The target is an HTH merR-type domain-containing protein from an unclassified Sphingomonas.

Target sequence: MAARRMTIGVLARAASVSVETIRYYERLRLIDQPVKAGGARVYSDLHVRQLHYIRNAKALRLSLKDIVELRGKLATGPAFCASTRAIVTQRLREIEAEIAQLTETRAELAAFIERCATRPADRPCPVLADLIPAT

Starting binder: NLFDIHDEFNDIAFEIAMDAKEKYNLSDDEALELFIKVKRALSRAAGLPTYQEYAELVEKAEQ

Every structure and binding outcome here is a computer prediction, not a measurement.

## Design 1

Problem: Do the binder edits L32F and R40Q do anything to predicted binding?

Solution: Yes, they weaken it. In the binder's second helix, Phe32 keeps leucine's contacts with the target's Thr21 and Tyr24 and also reaches Glu20. Neutral Gln40 loses arginine's salt bridge to that glutamate. The binder's Lys39 takes over the bridge, but the starting design remains the current lead.

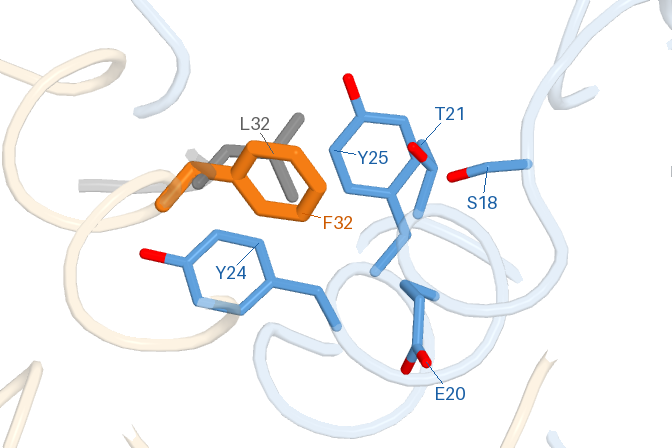
L32F beside the target's Glu20, Thr21 and Tyr24, with the old side chain gray, the new one orange and target residues blue. These views use one predicted model apiece and draw its polar contacts as dashes; the text counts only contacts that most of the models share.

## Design 2

Problem: Are L32F and E59N likely to hurt the interaction?

Solution: Yes, probably badly. The model finds no convincing complex. Asparagine cannot reproduce the salt bridge from Glu59, in the binder's third helix, to the target's Arg13. Both designs carrying Phe32 have lost ground, though with different partner edits.

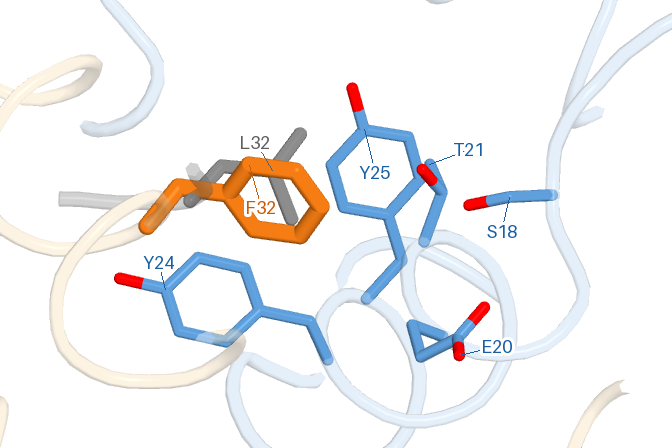
L32F near the target's Glu20, Thr21 and Tyr24.

## Design 3

Problem: In the model, do R40K and E59L tighten or loosen the complex?

Solution: Neither; it is about unchanged, and the current lead stays. Lys40 makes no consistent contact, while Leu59 lies against the target's Arg13 instead of pairing with its charge. Two salt bridges disappear, so neither seems essential, although a new hydrogen bond from the binder's Gln52 to the target's Val19 backbone may compensate.

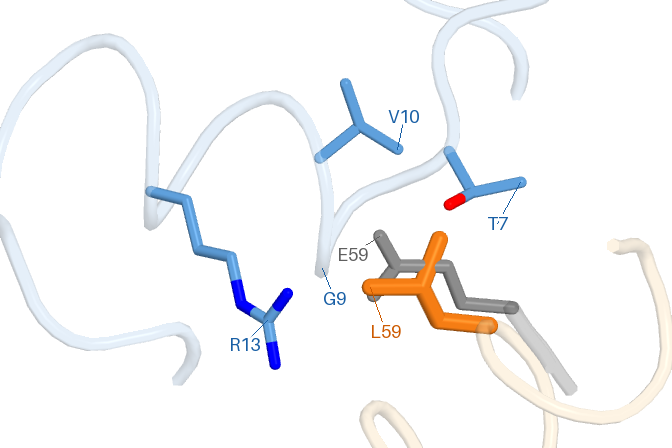
E59L beside the target's Val10 and Arg13.

## Design 4

Problem: Should D11E with D28V be considered a predicted gain in binding?

Solution: No, it is a large loss, with no reliable binding arrangement. In the current lead, Asp11 pairs with the target's Arg27, and Asp28 hydrogen-bonds to the backbone of the target's Leu64. Glutamate keeps the charge but lengthens the reach, while valine's side chain cannot hydrogen-bond. Either could matter.

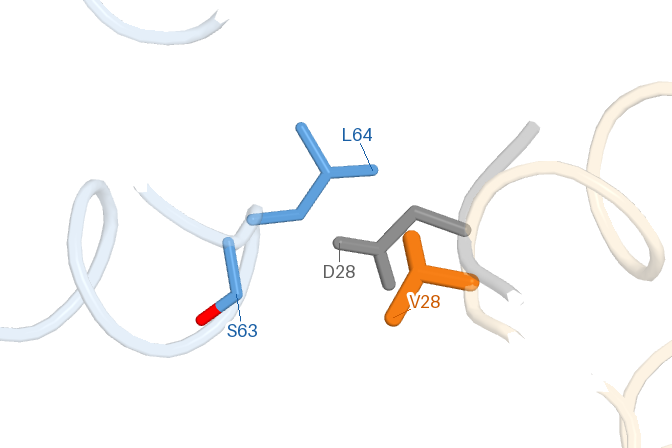
D28V laid onto the earlier design's pose, near the target's Ser63 and Leu64.

## Design 5

Problem: Do A31D and L32A change predicted binding at all?

Solution: Yes, they weaken it sharply, leaving the binder's placement uncertain. Ala31 only grazes the target's Tyr24, while Leu32 covers both that ring and Thr21. Shrinking the leucine and adding a charge next door plausibly spoils a hydrophobic patch.

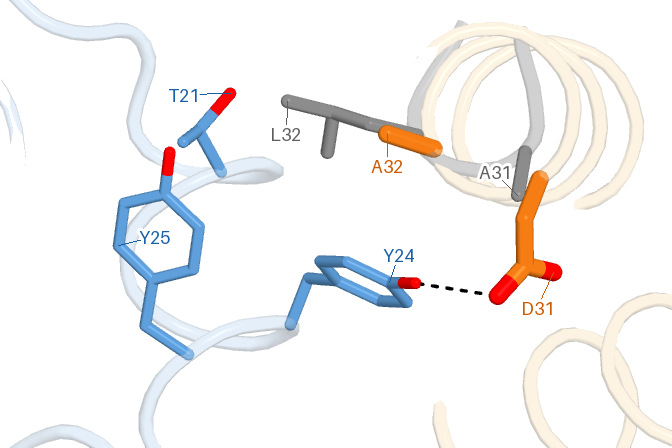
L32A and A31D near the target's Thr21 and Tyr24.

## Design 6

Problem: Would F14L and R40M be expected to hurt the interaction?

Solution: Yes, severely, and no dependable complex emerges. Phe14, in the binder's first helix, spans the target's Tyr24, Arg27 and Leu28, and leucine offers less surface. Methionine cannot form a salt bridge with the target's Glu20, but design 3 tolerated losing that bridge, which casts suspicion on F14L.

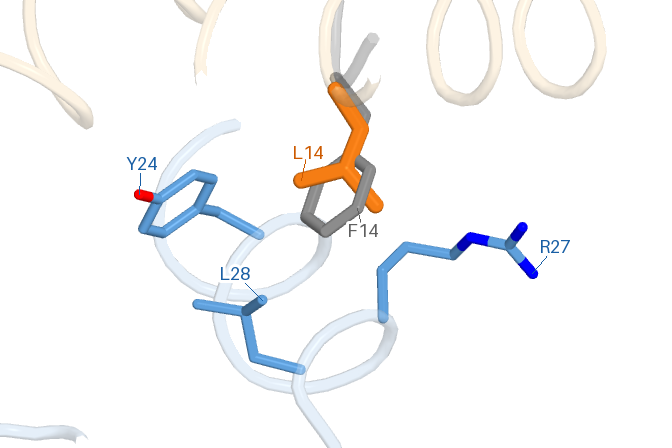
F14L beside the target's Tyr24, Arg27 and Leu28.

## Design 7

Problem: Do N10T and M18I tighten or loosen the modelled complex?

Solution: They tighten it, and this becomes the current lead. Both sit in the first helix. Thr10 rests against the target's Arg23, as asparagine did. Ile18 merely brushes the target's Tyr24 and Leu28, where methionine leaned on Tyr24, and the binder's Lys39 now meets the target's Glu20. These contacts do not clearly explain the gain or credit either edit.

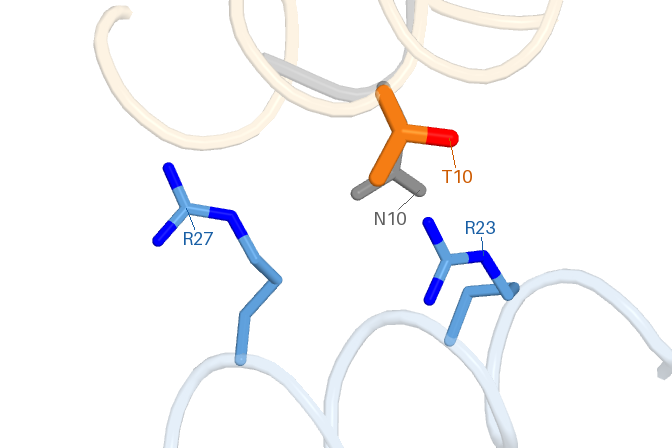
N10T beside the target's Arg23 and Arg27.

## Design 8

Problem: Does F35L with E62R count as a predicted gain in binding?

Solution: No, it loses heavily, and the model cannot settle on a complex. Phe35 lies against the target's Glu20 and Tyr24, whereas Glu62 hardly reaches the target's Thr7. Losing the well-placed ring seems the likelier cause, though the charge reversal could contribute.

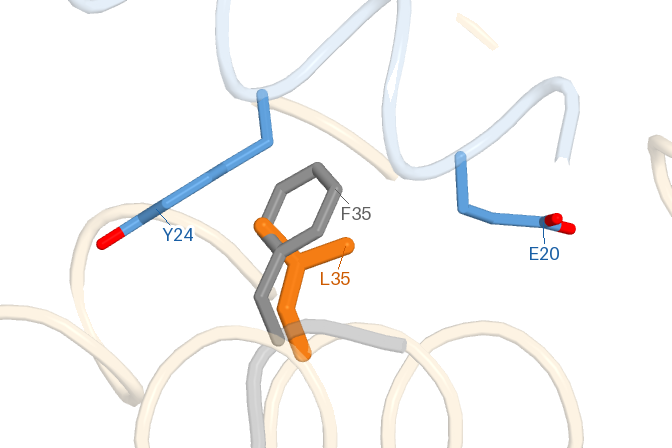
F35L beside the target's Glu20 and Tyr24.

## Design 9

Problem: Do I18K and L32Y have any effect on predicted binding?

Solution: Yes, they weaken it greatly, with no trustworthy placement. Lysine brings charge to a position bordering the target's Tyr24 and Leu28. Tyrosine puts a bulky, polar-tipped ring where leucine fitted against the target's Thr21 and Tyr24. Both may disturb the same hydrophobic patch.

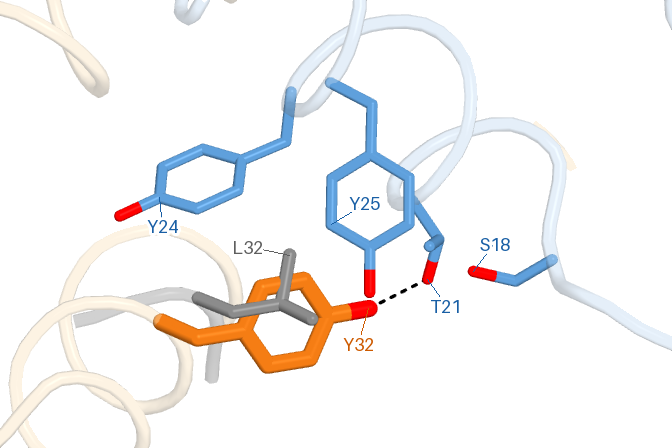
L32Y near the target's Thr21 and Tyr24.

## Design 10

Problem: Are F3Y and L32K likely to harm the interaction?

Solution: Yes, the predicted harm is large. Tyr3 keeps phenylalanine's contact with the target's Ala40 but loses Gly39. Lys32 still touches the target's Tyr24, but gives up Thr21 and brings its positive charge near the target's Lys58. Poorer packing and repulsion are plausible causes.

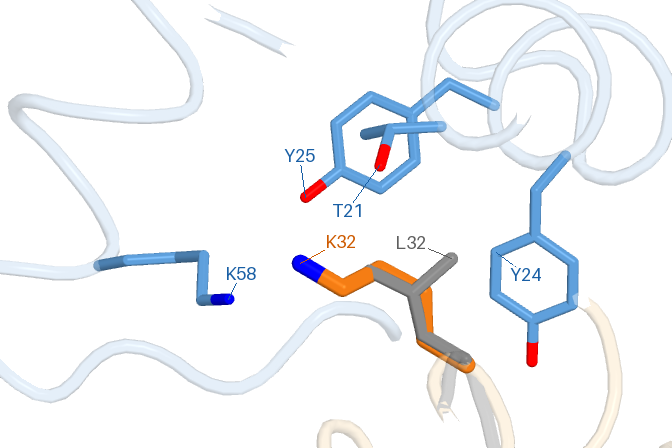
L32K near the target's Thr21, Tyr24 and Lys58.

## Design 11

Problem: In the model, do D7E and F35K tighten or loosen the complex?

Solution: They loosen it drastically, leaving no credible arrangement. Asp7 bridges the target's Arg23 and Arg41, a geometry that longer glutamate may not match. Lysine replaces the ring lying against the target's Glu20 and Tyr24 with a flexible, charged chain.

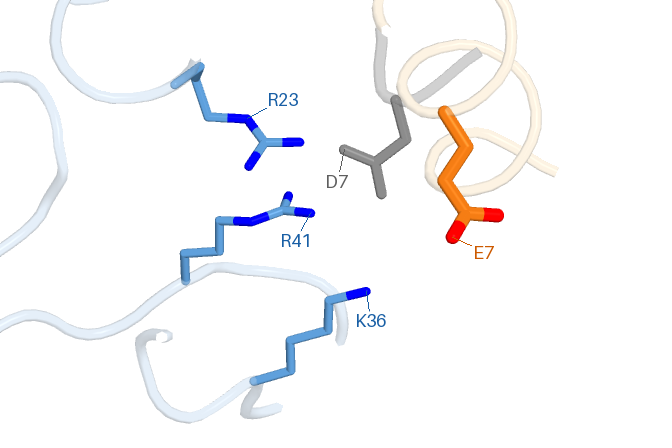
D7E laid onto the earlier design's pose, near the target's Arg23 and Arg41.

## Design 12

Problem: Should D11E with F14E be considered a predicted gain in binding?

Solution: No, it is a major loss. Glu11 gives up aspartate's salt bridge to the target's Arg27. Glu14 forms one instead, but abandons phenylalanine's contacts with the target's Tyr24 and Leu28. Relocating the charge pair apparently cannot make up for the lost packing.

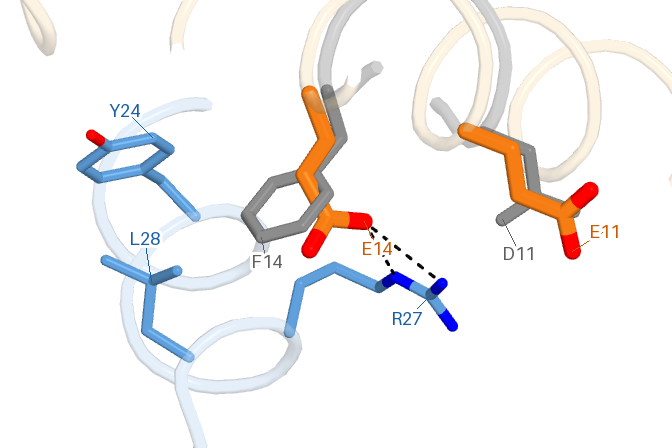
F14E and D11E near the target's Tyr24, Arg27 and Leu28.

## Design 13

Problem: Do F14W and F35M do anything to predicted binding?

Solution: Yes, they weaken it severely, and the binder finds no clear position. Both original phenylalanines touch the target's Tyr24. Tryptophan is larger and methionine more flexible, so the result suggests that shape matters here as well as hydrophobicity.

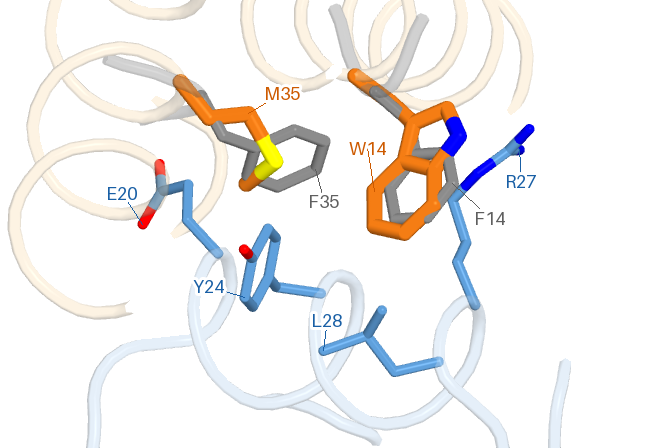
F14W and F35M near the target's Glu20, Tyr24, Arg27 and Leu28.

## Design 14

Problem: Would F35L and E59P be expected to hurt the interaction?

Solution: Yes, greatly, and the modelled complex is unreliable. Leucine again removes the ring beside the target's Tyr24. Proline sacrifices the charge of Glu59, which contacts the target's Val10 and Arg13, and may also distort the binder's third helix.

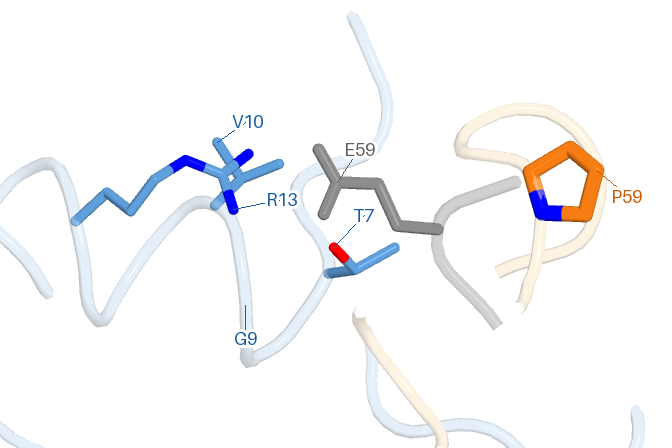
E59P laid onto the earlier design's pose, near the target's Val10 and Arg13.

## Design 15

Problem: Do K39W and R40K tighten or loosen the modelled complex?

Solution: They loosen it. Trp39 keeps lysine's contact with the target's Glu20 and adds Arg23, but Lys40 only skims Glu20, losing arginine's salt bridge. The extra packing yields no net gain, and the contacts leave the cause unresolved.

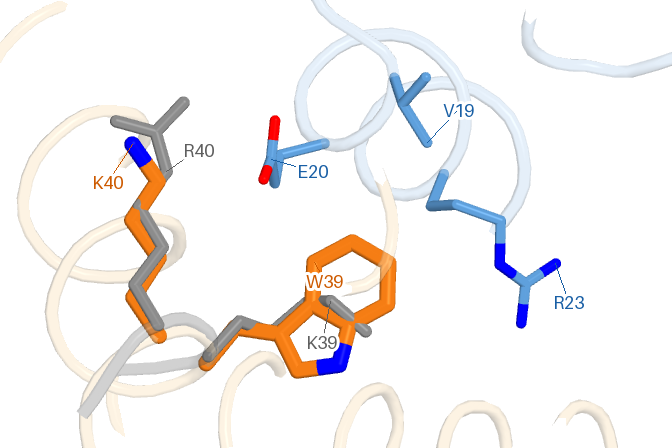
K39W and R40K near the target's Glu20 and Arg23.

## Design 16

Problem: Does E15D with A55I count as a predicted gain in binding?

Solution: Yes, it gains and becomes the current lead. Asp15 just reaches the target's Arg27, where glutamate had no lasting contact. In the third helix, Ala55 only grazed the target's Ile8, Gly9 and Val19, whereas Ile55 sits against Ile8. Filling that hydrophobic space may help, though neither edit is tested alone.

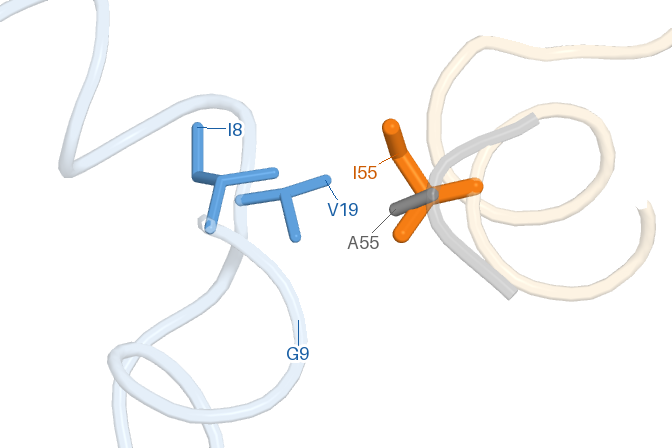
A55I beside the target's Ile8, Gly9 and Val19.

## What this target wants

The best design carries N10T, E15D, M18I and A55I, and is predicted to bind far better than the start.

Final binder: NLFDIHDEFTDIAFDIAIDAKEKYNLSDDEALELFIKVKRALSRAAGLPTYQEYIELVEKAEQ

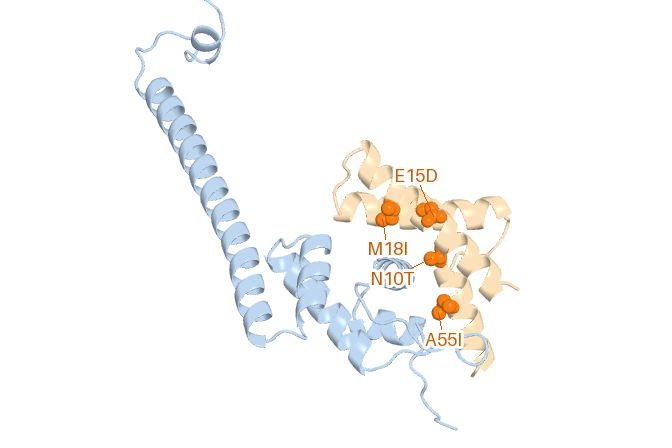
The final complex, with the target pale blue, the binder pale orange and side chains that differ from the start as orange spheres.

The predictions favor a closely fitted hydrophobic cluster around the target's Tyr24, built from the binder's Phe14, Leu32 and Phe35. Every design altering one of these fares worse, whether the replacement is smaller, larger or charged, though each includes a second edit. A second patch sets the binder's Tyr51, Gln52 and Ile55 against the target's Ile8 and Val19, and a larger hydrophobic side chain appears welcome at position 55.

Around these patches, the favored designs keep short acidic side chains: Asp7 for the target's Arg23 and Arg41, Asp11 for Arg27, Asp29 for Lys58, and Asp28 for the Leu64 backbone. The binder's Arg40 and Glu59 add salt bridges that seem more negotiable. The modelled results argue against reshaping the cluster around the target's Tyr24, placing positive charge near its Lys58, or trading aromatic packing for a salt bridge.